# Side-chain changes in a nanobody against a Bacteroidota thioredoxin-like protein

The target was a thioredoxin-like fold domain-containing protein from Bacteroidota, and the sequence used may represent just one of its domains.

Target sequence: MEILALSSGCSVCRATAMLIEKVAAQLDPSIKVRMVEDIQEILQYGPRSLPAVVIDGKLCQLPKANVENVRAMIEAHRAQ

The binder was a 115-residue nanobody (VHH), numbered here sequentially along the chain rather than by an antibody scheme.

Starting sequence: QVQLVESGGGLVQAGGSLRLSCAASGFDFSGAIAAWYRQAPGKEREWVAAIGSSGSDIKYADSVKGRFTISRDNAKNTVYLQMNSLKPEDTAVYYCYVLRSEIYWGQGTQVTVSA

Backbone model:
């Protein structure tokens, strides 16, 4: 599993990426997390807001960036 | 109320130049990614250029590299597109795009390049 944190480079985007890294490490150390700041790559995924999350090439919903929502997002992807 | 207002379009001969402006209001522009898209009649809207929130991460579509320059003035909440060496194939409606808490689109400004 690879998680991409799409980021404009602002403080909110960086905080969200750090939260995702922390929660992913607690769930499964094999999960790879990468922050994506390259604009062309971000626009290629077509997010409707930033920060945004991509798991294994698919845009995912993260309504409010907190531990519970990040965990639920990762677990919902695994159940697919 | 959030608004994006484009200006600076018009008719120009091939080889000419135009400068487009996109003035943003009603939100914090400083954290946003901004871009220009264009749509020619009967074609899909295509990406032209994008600029990061700080103004330092800049990308162009291959078709406009070396001819177009995107810039931003965060104090004026404005994004610019300097278009040089214009070609007839650059004829399109040009749209400002801003990605922040949601996507905002401008109304579009017509650019027509005559041979």
């Amino acid at each position: 599993m690879e998680i991409l944190a799409l980021s404009s480079g602002c403080s909110v985007c960086r905080a969200t990426a750090m939260l995702i890294e922390k929660v992913a490490a607690q769930l499964d150390p094999s999960i790879k997390v990468r922050m994506v700041e390259d604009i062309q790559e971000i626009l290629q995924y077509g997010p409707r807001s930033l920060p945004a999350v991509v798991i294994d090439g698919k845009l995912c919903q993260l309504p409010k960036a907190n531990v519970e929502n990040v965990r639920a997002m990762i677990e919902a992807h695994r159940a697919q | 109320q959030v608004q994006l207002v484009e200006s600076g379009g018009g008719l120009v001969q091939a080889g000419g130049s135009l400068r487009l402006s996109c003035a943003a209001s009603g939100f914090d522009f400083s954290g946003a990614i901004a871009a220009w898209y264009r749509q020619a009649p009967g074609k899909e809207r295509e990406w032209v250029a994008a600029i990061g929130s700080s103004g330092s991460d800049i990308k162009y579509a291959d078709s406009v590299k070396g001819r177009f320059t995107i810039s931003r003035d965060n104090a004026k909440n404005t994004v610019y597109l300097q278009m040089n060496s214009l070609k007839p194939e650059d004829t399109a409606v040009y749209y400002c795009y801003v990605l922040r808490s949601e996507i905002y689109w401008g109304q579009g400004t017509q650019v027509t390049v005559s041979a």

The site on the target comprised a helical patch (Ile39, Gln40, Ile42 and Leu43) and loop segments at Ser8 to Cys10, Glu37 to Asp38 and Pro47 to Leu50. All structures and binding outcomes were computed, and none was measured. Each mutant was compared with the parent sequence, meaning the best design up to that point. The starting design could not be placed on the target with confidence.

## S101D

The S101D change left the binder's predicted hold on the target neither tighter nor looser. In CDR3, Asp101 only grazed the target's Arg48 and Ser49 and formed no salt bridge with the arginine. The starting sequence remained the parent.

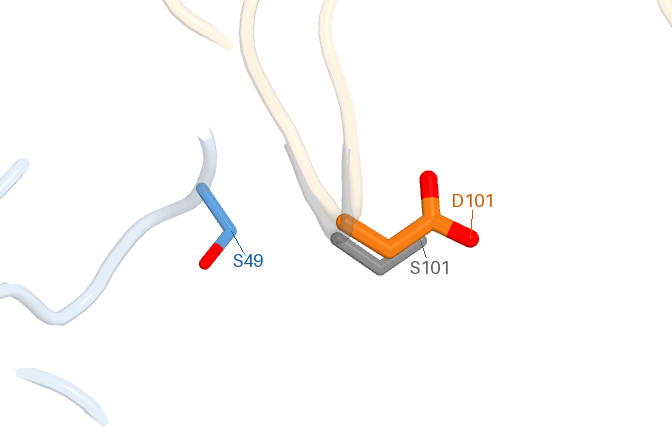
Close-up of S101D with target Ser49, showing the old side chain in gray, the new one in orange and target residues in blue. Each close-up shows one of several predicted models, with close polar atoms joined by dashes; the text counts only contacts that most of the models share.

## I103H

The I103H variant was predicted to be an improved binder. Whereas the parent had no reliable placement, CDR3 residue His103 now lay against the target's Arg48, and their backbones shared a hydrogen bond. A polar side chain may have suited this charged loop better than the branched, hydrophobic isoleucine. I103H was carried forward.

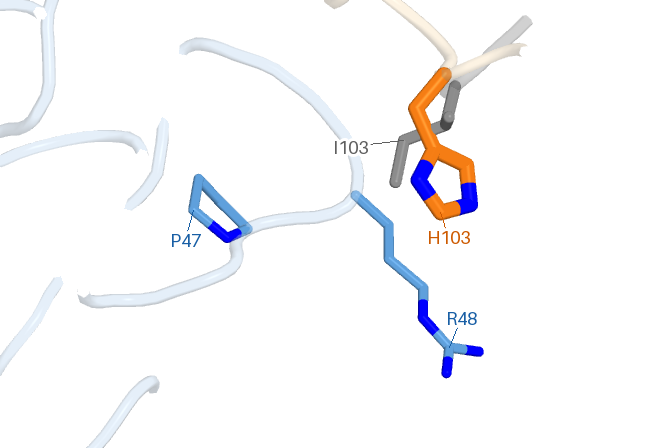
Close-up of I103H with target Pro47 and Arg48.

## G52L and S53E

Together, the CDR2 changes G52L and S53E reduced predicted binding. Gly52 had only brushed the target's Ile39, whereas Leu52 pressed against both Ile39 and Ser8. Glu53 lost the faint contact that Ser53 had made with target Ser8.

Elsewhere, the binder's Gly31 gained a backbone hydrogen bond to Ser8, its Ile33 moved from target Ile39 and Leu43 to Leu50, and its Lys59 lost Ile39. This suggested a shift away from the helix, though the effects of the two changes could not be separated. Neither was kept.

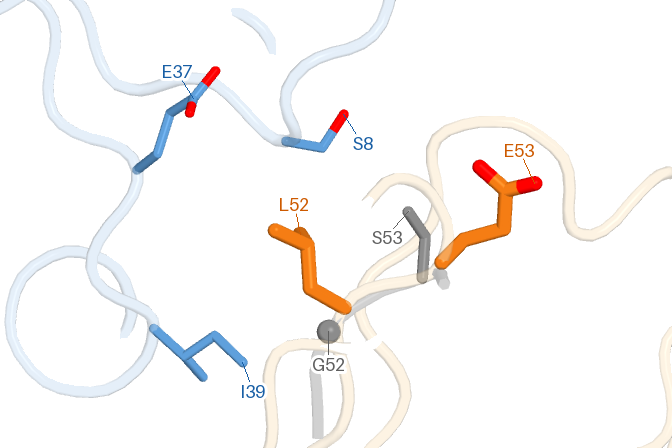
Close-up of G52L and S53E with target Ser8, Glu37 and Ile39.

## Y97R

The Y97R mutant looked like a large step backward in predicted binding. Tyr97, at the base of CDR3, had rested on the target's Leu43, and with arginine there the complex could no longer be modelled reliably. A flexible, charged side chain was probably a poor substitute for an aromatic ring against this hydrophobic surface. Tyr97 was retained.

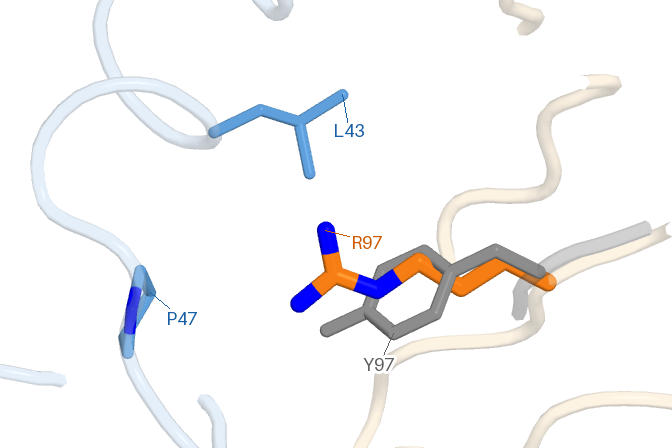
Close-up of Y97R with target Leu43 and Pro47.

## H103S

In a word, the predicted effect of H103S was neutral. Ser103 kept the histidine's backbone hydrogen bond and close contact with target Arg48, and added a side-chain hydrogen bond to that residue's backbone. The imidazole ring therefore seemed dispensable, and either polar residue could support the main-chain pairing. His103 stayed in the parent sequence.

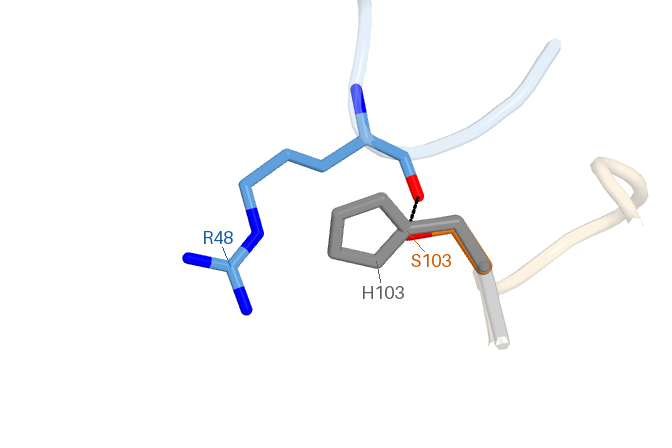
Close-up of H103S with target Arg48.

## I33V and E102W

The paired changes I33V and E102W loosened the binder's modelled hold on the target. In CDR1, Ile33 had spanned the target's Ile39, Ile42 and Leu43, but the shorter valine reached only Ile39. In CDR3, Trp102 lay against target Arg48, where Glu102 had merely skimmed Arg48 and Ser49. Reduced coverage of the helix was a plausible cause, although neither change was tested alone. Both were discarded.

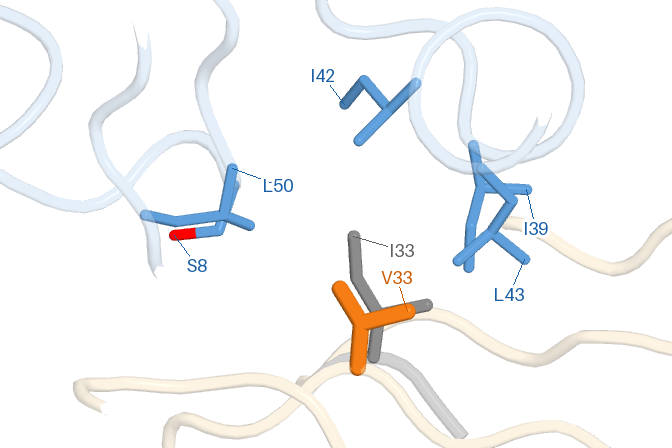
Close-up of I33V with target Ser8, Ile39, Ile42, Leu43 and Leu50.

## R100G

The computed verdict on R100G was an improved binder. Arg100 in CDR3 had engaged the target through a backbone-to-backbone hydrogen bond with Leu50, and Gly100 preserved it. The binder's Ile33 lost its contact with target Leu43, so the contacts did not explain the gain. Glycine may have let the loop adopt the pairing geometry more easily, while removing a side chain that made no steady contact. R100G was carried forward.

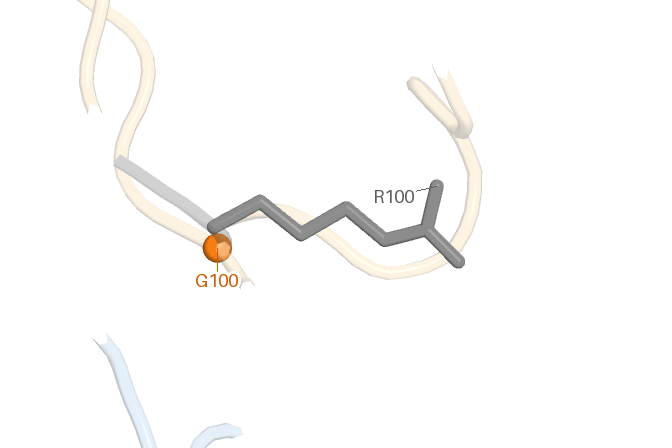
Close-up of R100G, with no target residue near enough to be drawn.

## S53K and D57Q

Relative to the parent sequence, S53K with D57Q improved predicted binding. In CDR2, Lys53 settled against the target's Gly9, replacing the marginal contact of Ser53 with Ser8. Asp57 had touched target Ile39 but placed its negative charge close to the target's Asp38. Gln57 kept the Ile39 contact and hydrogen-bonded to the backbone of Glu37 and Ile39.

Exchanging a likely repulsion for hydrogen bonds offered a reasonable explanation, but the share owed to each change was unknown. Both entered the parent sequence.

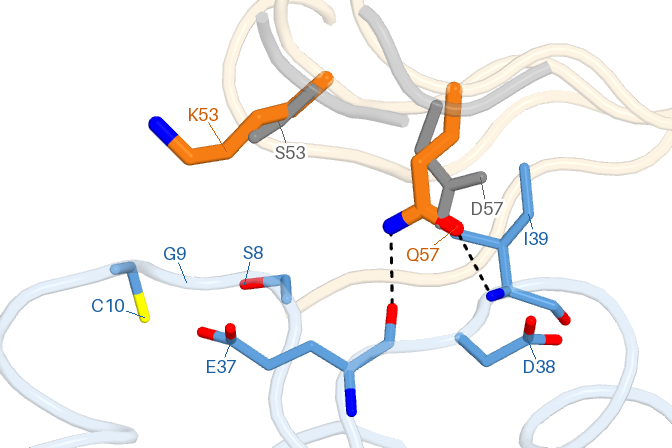
Close-up of S53K and D57Q with target Ser8, Gly9, Cys10, Glu37, Asp38 and Ile39.

## G100Y

The G100Y mutant appeared to be a step backward in modelled binding. Tyr100 maintained the backbone hydrogen bond to target Leu50, but its ring found no partner on the target. Both arginine and tyrosine had now fared worse than glycine, consistent with a position that contributed through its main chain and gained nothing from bulk. Gly100 was retained.

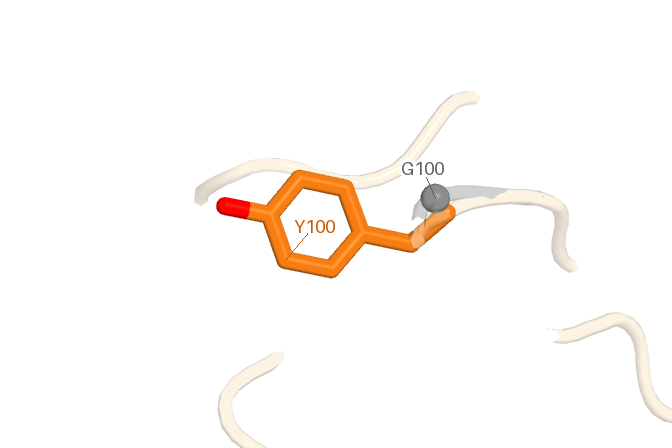
Close-up of G100Y, with no target residue near enough to be drawn.

## A50V and Y97M

Predicted binding with A50V and Y97M was, in short, much worse. In the parent, the binder's Ala50 in CDR2 sat against target Ile39 and its Tyr97 against target Leu43, whereas the mutant had no dependable binding orientation. Valine may have crowded Ile39, methionine may have failed to replace the flat ring, or both. The parent sequence was unchanged.

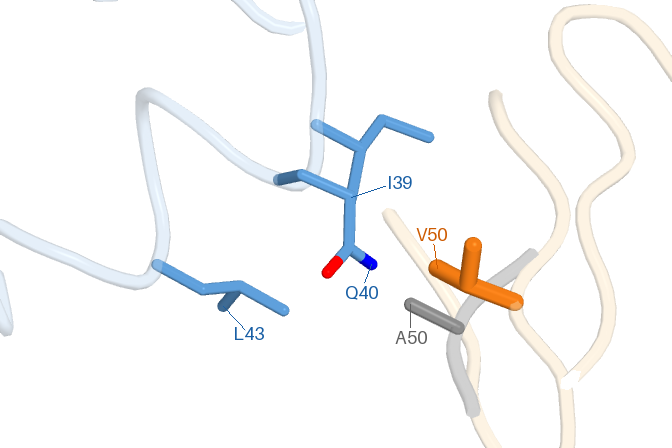
Close-up of A50V with target Ile39, Gln40 and Leu43.

## Y97N and G100R

Combining Y97N and G100R made the predicted hold on the target far looser. The model no longer settled on a credible complex, leaving neither the Tyr97 contact with target Leu43 nor the Gly100 pairing with target Leu50 in evidence. Arg100 had been compatible with a well-defined complex in an earlier parent, so the small, polar Asn97 was the likelier cause, although it was not isolated. Neither change was kept.

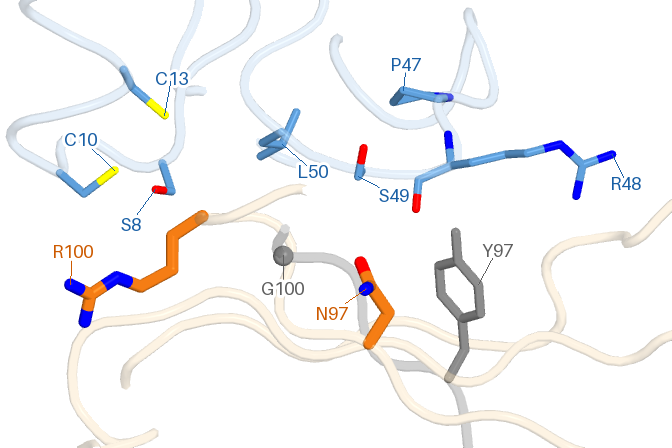
Close-up of Y97N and G100R with target Ser8, Cys10, Cys13 and Pro47 to Leu50.

## Q57M

The Q57M variant was predicted to be an impaired binder. Met57 contacted the target's Glu37 and Ile39 but could not reproduce the glutamine's hydrogen bonds to their backbone. The binder's Lys53 gained a contact with target Cys10, while its Ile33 lost Ile42 and its Lys59 lost Ile39. Because methionine was also uncharged and similar in length, the result suggested that the amide itself mattered. Gln57 was retained.

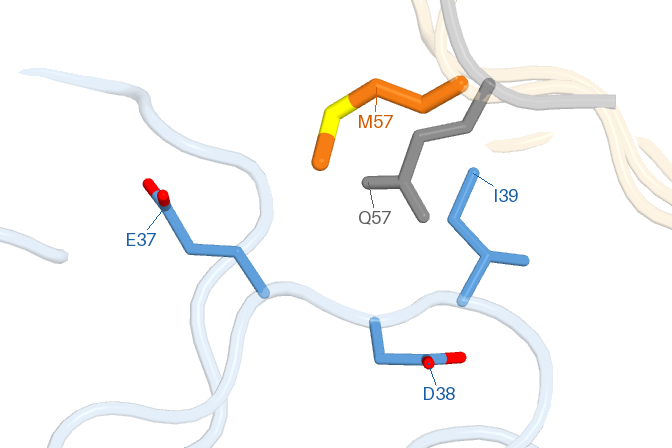
Close-up of Q57M with target Glu37, Asp38 and Ile39.

## G52S

The effect of G52S on predicted binding was to improve it. Where Gly52 had scarcely reached the target's Ile39, Ser52 made steady contact, and no contacts were lost elsewhere. The small side chain probably filled a gap beside Ile39 without displacing its neighbours. G52S was carried forward.

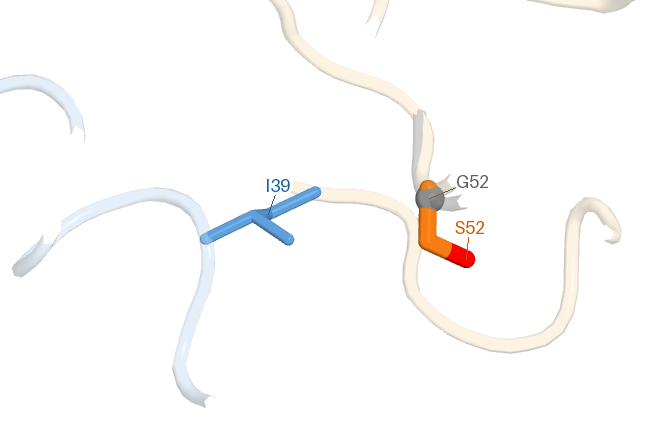
Close-up of G52S with target Ile39.

## G31A

The G31A mutant looked about even with the parent in the predictions. Neither glycine nor alanine at this CDR1 position made lasting contact with the target, so the added methyl group apparently had nothing to engage. Gly31 stayed in place.

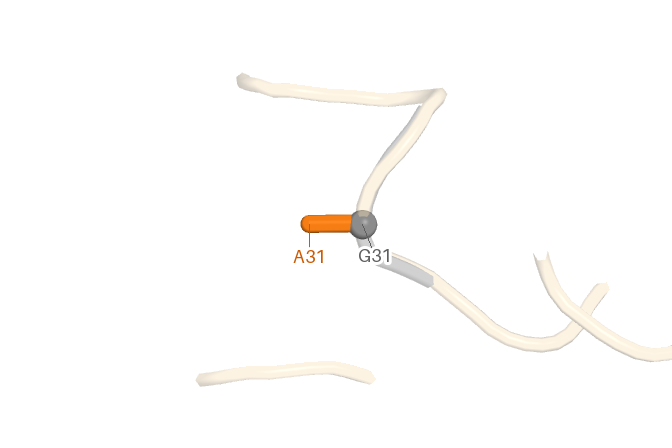
Close-up of G31A, with no target residue near enough to be drawn.

## S52Y and K59R

Taken together, S52Y and K59R were much worse for computed binding. Tyr52 kept the serine's contact with target Ile39, reached Ser8 and hydrogen-bonded to the backbone of Ser7 and Glu37. Arg59 in CDR2 preserved the lysine's salt bridge with target Asp38 but lost its contacts with Ile39 and Gln40.

The binder's Tyr97 also came away from target Leu43, which Ile33 now touched. The new hydrogen bonds may have come at the expense of the fit along the helix, but neither change could be singled out. Both were dropped.

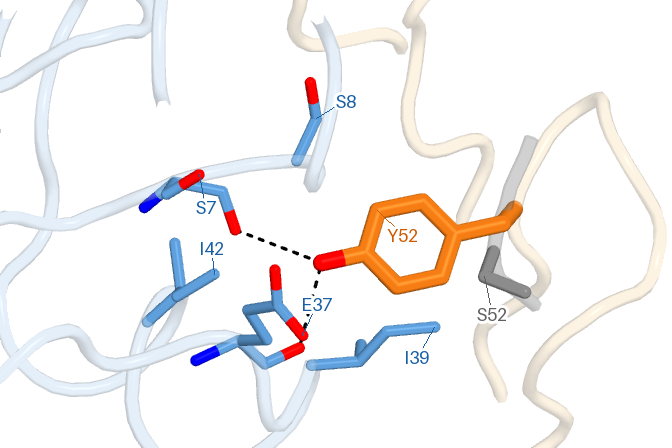
Close-up of S52Y with target Ser7, Ser8, Glu37, Ile39 and Ile42.

## I33S

The I33S change greatly loosened the binder's predicted grip. Ile33 had covered the target's Ile39 and Ile42, and with serine no trustworthy placement was found. A short, polar side chain presumably left this hydrophobic patch without a partner, in keeping with the milder loss in the valine-containing mutant. Ile33 was retained.

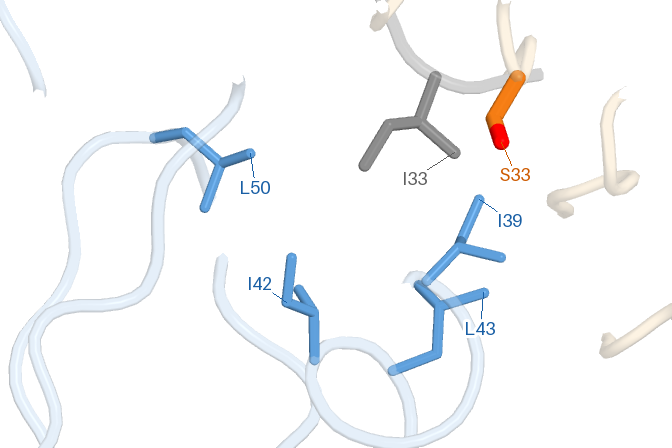
Close-up of I33S with target Ile39, Ile42, Leu43 and Leu50.

## S52R

The computed verdict on S52R was a severely impaired binder. Like the serine, Arg52 touched target Ile39, and it also contacted Ser8 and hydrogen-bonded to the backbone of Ser7, Ser8 and Glu37. The binder's Gln57 additionally came against target Asp38. These added contacts did not account for the loss, which may have reflected the cost of confining a long, charged side chain in a small space. Ser52 was retained.

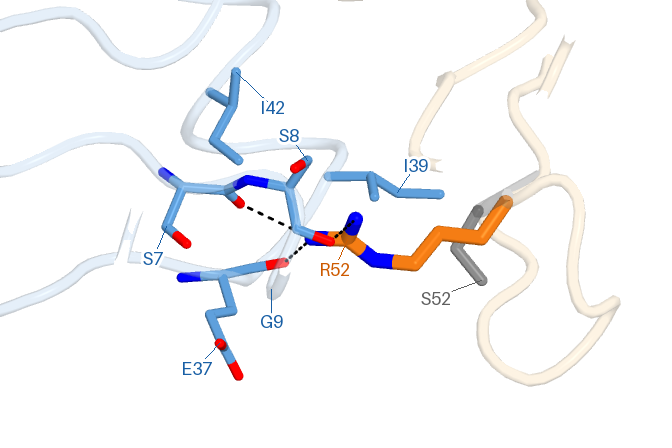
Close-up of S52R with target Ser7, Ser8, Gly9, Glu37, Ile39 and Ile42.

## S52P

Relative to the parent sequence, S52P sharply reduced predicted binding. Pro52 still touched target Ile39, but the binder's Gln57 lost its hydrogen bonds to the backbone of Glu37 and Ile39, and its Ile33 lost target Ile42. Proline's rigid ring and missing amide hydrogen may have distorted CDR2, so small size alone seemed insufficient here. The change was not kept.

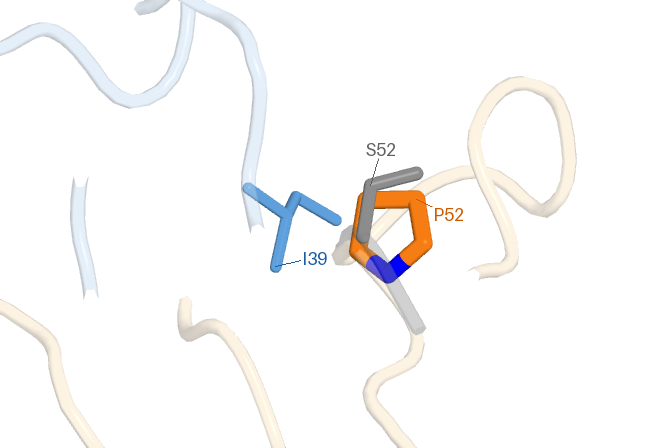
Close-up of S52P with target Ile39.

## The final design and what the target favored

The best design carried G52S, S53K, D57Q, R100G and I103H. Its predicted binding was far better than that of the starting sequence, and its interface was modelled with confidence.

Final sequence: QVQLVESGGGLVQAGGSLRLSCAASGFDFSGAIAAWYRQAPGKEREWVAAISKSGSQIKYADSVKGRFTISRDNAKNTVYLQMNSLKPEDTAVYYCYVLGSEHYWGQGTQVTVSA

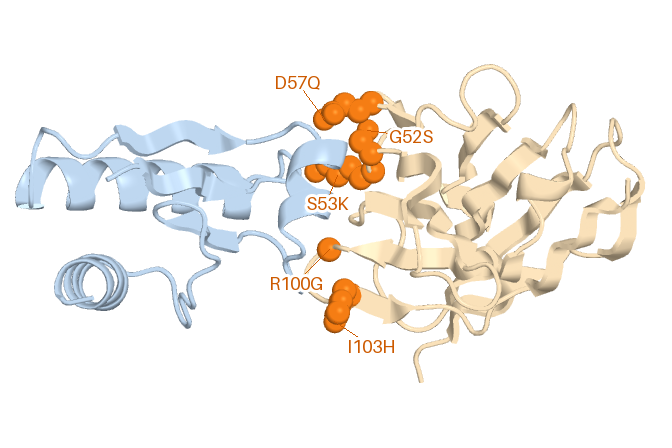
The whole final complex, with the target in pale blue, the binder in pale orange and the side chains that differ from the start as orange spheres.

The predictions favored close coverage of the target's helix. Its Ile39 was surrounded by the binder's Ile33, Ala50, Ser52, Gln57 and Lys59, while Ile33 also reached Ile42, Tyr97 covered Leu43 and framework Trp47 met Gln40. The preferred side chains were a full-sized hydrophobe at binder position 33, tyrosine at 97 and a small residue other than proline at 52, where serine did best. Beside the target's acidic loop, the models favored a neutral amide at 57 to bond with the backbone, with Lys59 pairing with Asp38. Lys53 and Ala50 were never varied alone, so their individual value remained uncertain.

Along the target's Pro47 to Leu50 loop, the binder's Leu99 supplied side-chain contact, and positions 100 and 103 paired through their backbones with Leu50 and Arg48. Glycine was favored at 100, and either histidine or serine at 103. The predictions argued against shortening Ile33, replacing Tyr97, placing bulk at 52 or 100, and using proline at 52 or an acidic or purely hydrophobic residue at 57.